Nanobody substitutions at a loop and helix surface of BioD

The surface this nanobody covers on BioD, the ATP-dependent dethiobiotin synthetase of Alphaproteobacteria, consists of several loops and a stretch of helix. Proline, leucine and methionine side chains give it a nonpolar patch, with polar and acidic residues nearby. Every structure and binding outcome described here is a computational prediction, and none comes from an experiment.

Target sequence: MTGLFITATGTGIGKTLLTAALVHQLRHAGRRVQAIKPIISGYAPEDETSDTALLLKAMGRPSSAAADISPWRFAAPLSPDMAAALEGRSLPYQALLDFCRQTMAAPGFTLIEGVGGAFVPLDDRHLVADWIAGLGCPHLLVAGSYLGSLSHSLSCIEGLAHRGLAPSALIVSDNPDHPAAIPLNDSCHSLSRHVSCPIISLPRLDGPDPWAHAPDLLAVLDRLGILAA

Starting nanobody: QVQLQESGGGLVQPGGSLRLSCAASGFTFSDYMMSWVRQAPGEGREWVSSIDPSGKKKYYADSVKGRFTIARDNVKNTLYLLMDSLKSDDTAVYYCARQDSEFSPLSWGQGTQVTVSS

Folding the sequences together gives this model.
Amino acid sequence: MTGLFITATGTGIGKTLLTAALVHQLRHAGRRVQAIKPIISGYAPEDETSDTALLLKAMGRPSSAAADISPWRFAAPLSPDMAAALEGRSLPYQALLDFCRQTMAAPGFTLIEGVGGAFVPLDDRHLVADWIAGLGCPHLLVAGSYLGSLSHSLSCIEGLAHRGLAPSALIVSDNPDHPAAIPLNDSCHSLSRHVSCPIISLPRLDGPDPWAHAPDLLAVLDRLGILAA
Amino acid sequence: QVQLQESGGGLVQPGGSLRLSCAASGFTFSDYMMSWVRQAPGEGREWVSSIDPSGKKKYYADSVKGRFTIARDNVKNTLYLLMDSLKSDDTAVYYCARQDSEFSPLSWGQGTQVTVSS
């Protein structure tokens, strides 16, 4: 299997920016890549700012392809288990695994973006962490840079490690608009004393298509062996 | 202590309008996404609408899109739902809800009854 799972310590802290940046960089290096976000909540087809819309744009695909990369789309902006319940729907865990495995079996490299944080419930029996374990591919953990993010990150890493799911790298995302933001460098420095995996910073990126202007993540991840086919 | 107090429900004819309000206290209202959820007799709870902390991003269930408008006033700590073109299927108890965290259930108000009948 040739895939990489992108998860996070929480919602809205940089998973999609990271995933889109990797898609962009892999494509411009001439490498075959697809990104999927199998589960999305808070989804509207007309929303060009949704995670699914941004990934499609980074891949150069039309918005009509949303169902191909996001088969489970919920309008409620809630955790997947709650969104499914409140919309009168279900999230079939085995079908989720099968979809991801079929995508990873296709030629090229597959980026799989999770939903919310690593310990978000998918249903009564499964968390996102169980989904990562069921796929057996490596994963990146995205963390924020805000007051309390050190504790959230270290707790998440500890919980993943207890499950045999140490991340291949920790991506610390800049959150300057967060009400309790901390400087990115301070967060990275503090975390480096307490984690054994590589730490990579992801600065705030602005403008149209901000993923196109990310620092060279491909060179770093290739050196770490994370993107090996 | 989180407190959510809904008001503005009542009896209305089909095609009518109502405006629901939810007064919030005990937390920093402007930091939280807020939602409306409804429960019809004998049915499970159904998500209706949500609004982000800034009030700029709004979400609607397909069943209410184009008829309902969610809004918030972060100065008055109040959430609103303007309901137009009401149908009998909109009859329910309507709850104001705060999303506490990614891993926690929503915090709920007591609800306000909306009844749409001729």
């Amino acid at each position: 299997m040739t895939g990489l799972f992108i998860t996070a310590t929480g919602t809205g802290i940089g998973k999609t920016l990271l995933t889109a940046a990797l898609v962009h960089q892999l494509r411009h290096a001439g490498r075959r890549v697809q990104a999927i976000k199998p589960i999305i909540s808070g989804y509207a087809p007309e929303d060009e700012t949704s995670d699914t819309a941004l990934l499609l744009k980074a891949m150069g695909r039309p918005s009509s392809a949303a169902a191909d990369i996001s088969p489970w789309r919920f309008a409620a902006p809630l955790s997947p288990d709650m969104a499914a319940a409140l919309e009168g729907r279900s999230l079939p865990y085995q079908a989720l695994l099968d979809f991801c495995r079929q995508t990873m079996a296709a030629p090229g490299f597959t980026l799989i973006e999770g939903v919310g944080g690593a310990f978000v419930p998918l249903d009564d029996r499964h968390l996102v962490a169980d989904w990562i374990a069921g796929l057996g591919c490596p994963h990146l953990l995205v963390a924020g840079s805000y007051l309390g993010s050190l504790s959230h990150s270290l707790s998440c890493i500890e919980g993943l490690a207890h499950r045999g799911l140490a991340p291949s790298a920790l991506i610390v995302s800049d959150n300057p608009d967060h009400p309790a933001a901390i400087p990115l460098n301070d967060s990275c420095h503090s975390l480096s004393r307490h984690v054994s995996c590589p730490i990579i910073s992801l600065p705030r990126l602005d403008g149209p298509d901000p993923w196109a202007h990310a620092p060279d993540l491909l060179a770093v991840l290739d050196r770490l062996g994370i993107l090996a086919a | 202590q989180v407190q959510l107090q809904e008001s503005g429900g009542g009896l209305v004819q089909p095609g009518g309008s109502l405006r629901l309000s939810c007064a919030a206290s005990g937390f920093t209202f402007s930091d939280y996404m807020m939602s409306w959820v409804r429960q019809a007799p004998g049915e499970g709870r159904e998500w209706v609408s949500s609004i982000d902390p800034s009030g700029k991003k709004k979400y609607y269930a397909d069943s209410v899109k184009g008829r309902f408008t969610i809004a918030r006033d972060n100065v008055k700590n109040t959430l609103y739902l303007l309901m137009d073109s009401l149908k009998s299927d909109d009859t329910a108890v309507y709850y104001c809800a705060r999303q506490d965290s990614e891993f926690s259930p929503l915090s709920w108000g007591q609800g306000t009854q909306v009844t749409v009948s001729s």

Residues are numbered sequentially along each chain, without an antibody numbering scheme. At the start, binder residues M33, W47, S50 and Y59 gather around target P77, binder K57 forms a salt bridge with target D47, and CDR3 reaches target T11, L78 and V120. Each step alters the parent, meaning the best design so far, and is judged against it.

1. Q: Binder Q99, in CDR3, rests against target L78. What does Q99W do?

A: It is predicted to weaken binding, and Q99 stays. The variant has no reliable modelled pose, so its contacts are unknown. The site may prefer a slender, polar side chain to a bulky ring system.

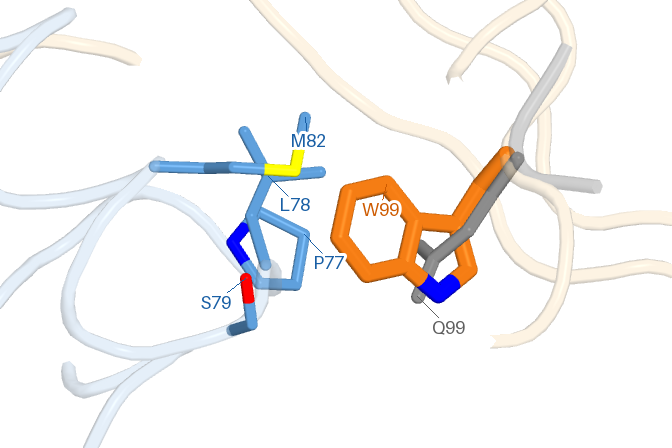
Q99W is overlaid on the parent's pose near target P77, L78, S79 and M82, with the old side chain gray, the new one orange and target residues blue. In every panel, a dashed line is a polar contact in that particular model; the text counts only contacts that most of the models share.

2. Q: Binder Y59, in CDR2, lies against target G42 and P77. How does Y59F, which removes only the hydroxyl, fare?

A: This is a predicted loss, so the parent stands. The variant cannot be placed on the target with confidence, but the result suggests that the hydroxyl contributes something the ring alone lacks.

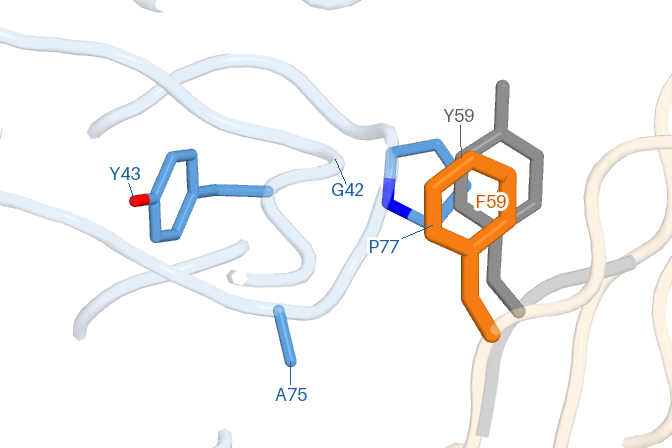
Y59F is shown with target G42, Y43, A75 and P77.

3. Q: Binder Q99 has a nonpolar neighbor in target L78. What follows from Q99I?

A: The substitution is computed to be unfavorable and is dropped. No dependable pose emerges. With both tryptophan and isoleucine ranking below glutamine, its polar amide or unbranched stem may matter more than added hydrophobicity.

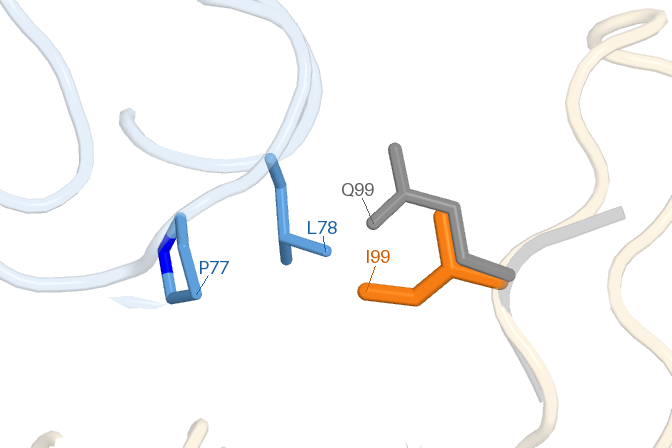
Q99I is overlaid on the parent's pose beside target P77 and L78.

4. Q: Binder L106, in CDR3, only grazes target L78, M82 and L86. What is the effect of the smaller, more polar side chain of L106T?

A: The variant is expected to be a weaker binder, and L106 remains. Its placement is uncertain. Leucine may help shape CDR3 or shelter the nonpolar patch despite its light contact.

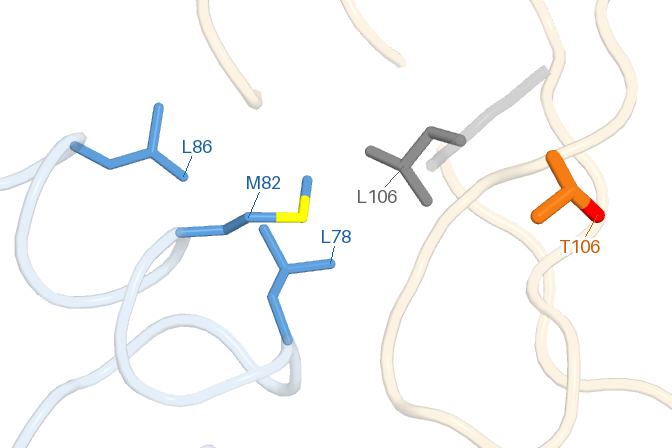
L106T is shown with target L78, M82 and L86.

5. Q: What about L106F, which puts an aromatic ring where the binder's leucine skims those same target residues?

A: Binding is again predicted to weaken, leaving the parent unchanged. There is no trustworthy pose to inspect. Since a smaller and a larger residue both lose ground, leucine's size and shape probably suit the space.

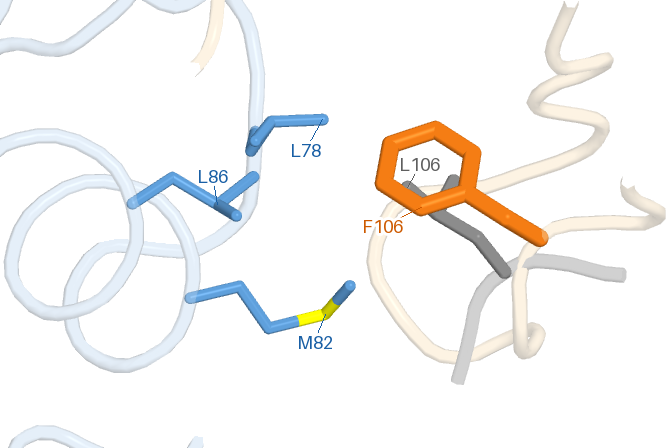
L106F is shown beside target L78, M82 and L86.

6. Q: Binder F103, in CDR3, sits against target V120. What happens when F103N trades its ring for a small amide?

A: The result is a large predicted gain, and this variant becomes the parent. N103 only brushes target S79 and V120, so its contacts do not explain the gain. Perhaps the bulky ring keeps CDR3 from settling against the target.

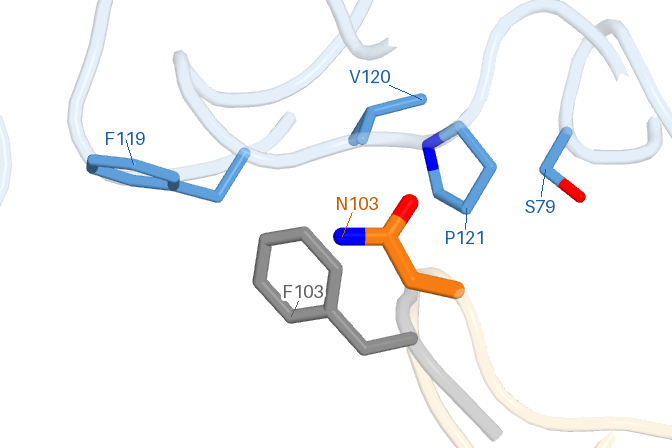
F103N is shown with target S79, F119, V120 and P121.

7. Q: Binder P105, in CDR3, makes only glancing contact with target M82. How does P105L compare?

A: It is predicted to strengthen binding and is carried forward. L105 nestles against target L78 and M82, while binder L106 loses its packing with M82. Binder Q99 gains a hydrogen bond to the backbone of target P77, and binder N103 now meets target L78 and forms a backbone-to-backbone hydrogen bond with target S79. Leucine plausibly adds nonpolar surface while freeing the loop from proline's constraint.

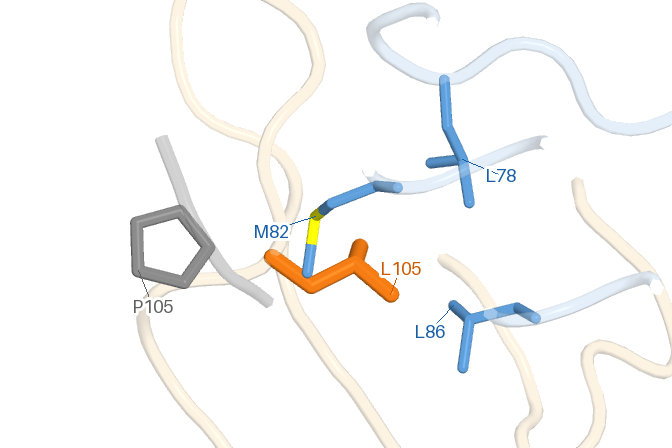
P105L is shown with target L78, M82 and L86.

8. Q: Binder S50, in CDR2, touches target P77. What comes of offering that proline a larger, nonpolar partner through S50L?

A: A large predicted loss follows, and S50 is retained. No pose is credible enough to show contacts. Binder M33, W47 and Y59 already surround the same proline, so leucine probably lacks room.

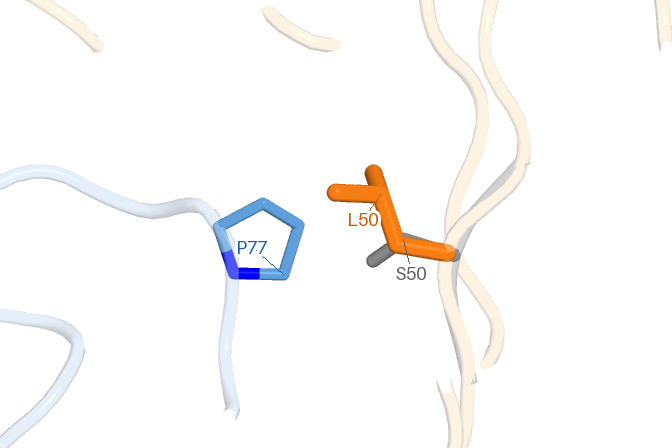
S50L is overlaid on the parent's pose next to target P77.

9. Q: Binder S104, in CDR3, lightly touches target S79 and M82, while binder L105 leans on target L78 and M82. What does S104R/L105I do?

A: The pair is computed to be favorable, giving a new parent. R104 hydrogen-bonds to target S79, forms a salt bridge with target D81 and lies along target M82. I105 keeps leucine's partners, and binder N103 gains contact with target P77. Arginine's long stem and charged tip seem well matched to this mixed surface, though neither substitution can be credited alone.

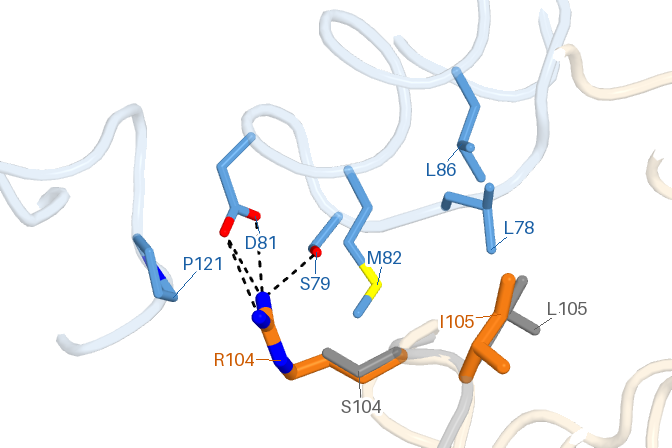
S104R/L105I is shown with target L78, S79, D81, M82, L86 and P121.

10. Q: Binder Q99 bonds to the backbone of target P77 and touches target L78, and binder R104 engages target S79, D81 and M82. How does Q99W/R104T fare?

A: This variant is expected to be a much weaker binder and is set aside. Its pose is unresolved. Tryptophan removes the amide, and threonine cannot form a salt bridge, so both may contribute, in unknown proportions.

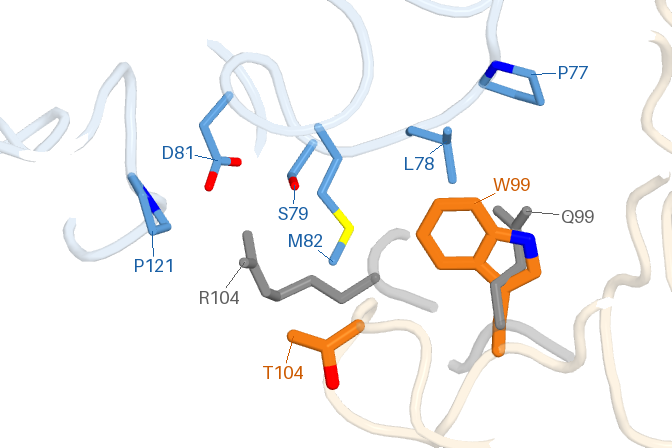
Q99W/R104T is overlaid on the parent's pose near target P77, L78, S79, D81 and M82.

11. Q: Binder Y59 still covers target G42 and P77. What is the effect of an aliphatic replacement, Y59L?

A: It is computed to be unfavorable, so tyrosine stays. L59 touches the same target residues, which leaves the loss unexplained by contacts alone. Taken with Y59F, it suggests that the full tyrosine side chain, hydroxyl included, fits better than a purely nonpolar one.

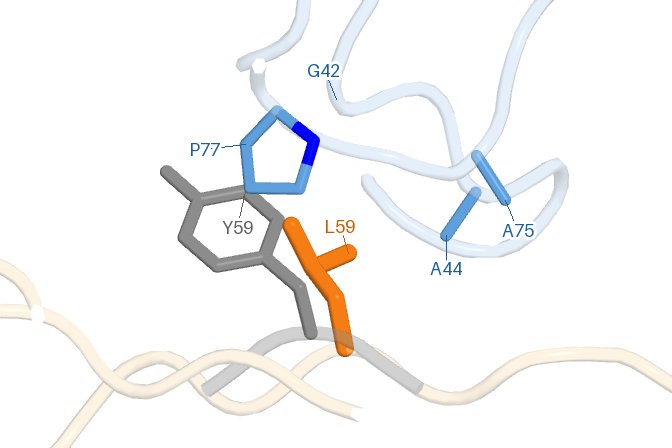
Y59L is shown with target G42, A44, A75 and P77.

12. Q: Binder I105 presses against target L78 and M82. What happens with the longer, unbranched side chain of I105M?

A: Binding is predicted to weaken, and I105 is kept. M105 reaches the same partners, but binder N103 loses contact with target P77. The more flexible methionine may brace CDR3 less well.

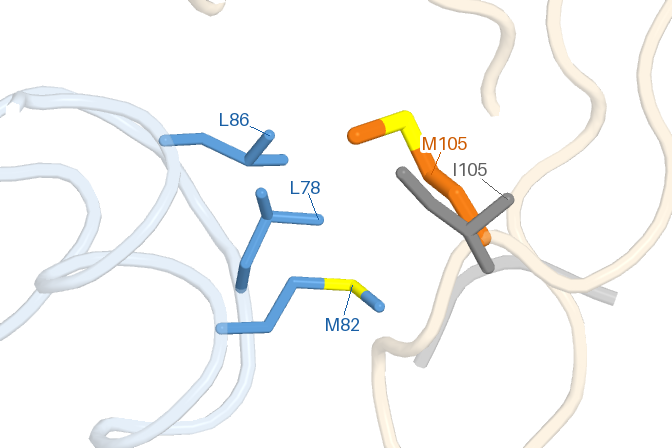
I105M is shown with target L78, M82 and L86.

13. Q: Binder Y59 contacts target G42 and P77, while binder N103 meets target P77 and L78 and shares a backbone hydrogen bond with target S79. What follows from Y59Q/N103K?

A: Together they bring a predicted loss, and neither is adopted. Q59 still touches target P77 and hydrogen-bonds to the backbone of target G42, while K103 preserves asparagine's contacts. Losing tyrosine is a plausible cause, but the contacts do not settle it, and lysine may share the blame.

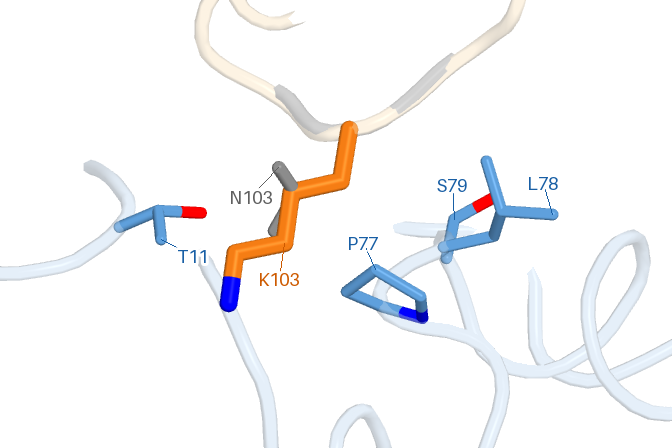
N103K is shown with target T11, P77, L78 and S79.

14. Q: With binder Y59 against target G42 and P77, and binder I105 against target L78 and M82, how does Y59R/I105V compare?

A: It is computed to be strongly unfavorable, and the parent holds. R59 bonds to the backbone of target G42, touches target A44 and forms a salt bridge with target D47, but leaves target P77. V105 keeps target M82 and loses L78. The new polar contacts apparently cannot repay the lost packing, although the two substitutions' effects cannot be separated.

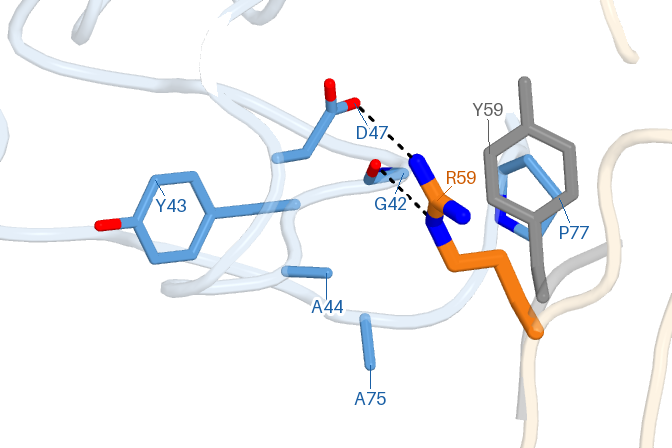
Y59R is shown with target G42, Y43, A44, D47, A75 and P77.

The best design overall comes from step 9 and differs from the start by F103N/S104R/P105I. It is expected to be a much stronger binder than the starting nanobody, and its interface is modelled with confidence.

Final nanobody: QVQLQESGGGLVQPGGSLRLSCAASGFTFSDYMMSWVRQAPGEGREWVSSIDPSGKKKYYADSVKGRFTIARDNVKNTLYLLMDSLKSDDTAVYYCARQDSENRILSWGQGTQVTVSS

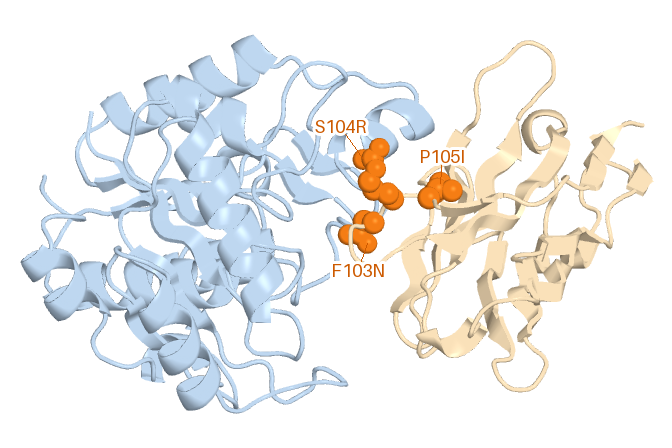
The whole final complex is shown with the target pale blue, the binder pale orange and the side chains that differ from the start as orange spheres.

The predictions favor a binder that encloses target P77 and follows the adjoining loop into the helix. Binder M33, W47, S50 and Y59 surround that proline, with a small residue preferred at 50 and tyrosine at 59. In the binder's framework, V37 and W47 touch target L86, and W47 also forms a backbone hydrogen bond with it, while binder K57 pairs with target D47. M33, V37, W47 and K57 are never varied, so their importance is inferred from contacts alone.

In CDR3, the predictions favor glutamine at 99 to bond with the target backbone, compact asparagine at 103 lying along target P77 to S79, and leucine at 106. They also favor arginine at 104, facing target D81, together with a branched nonpolar residue at 105 large enough to span target L78 and M82. They argue against bulk at binder position 50, hydrophobic replacements at 99, phenylalanine at 103, proline or methionine at 105, and giving up packing against target P77 and L78 in exchange for extra polar contacts.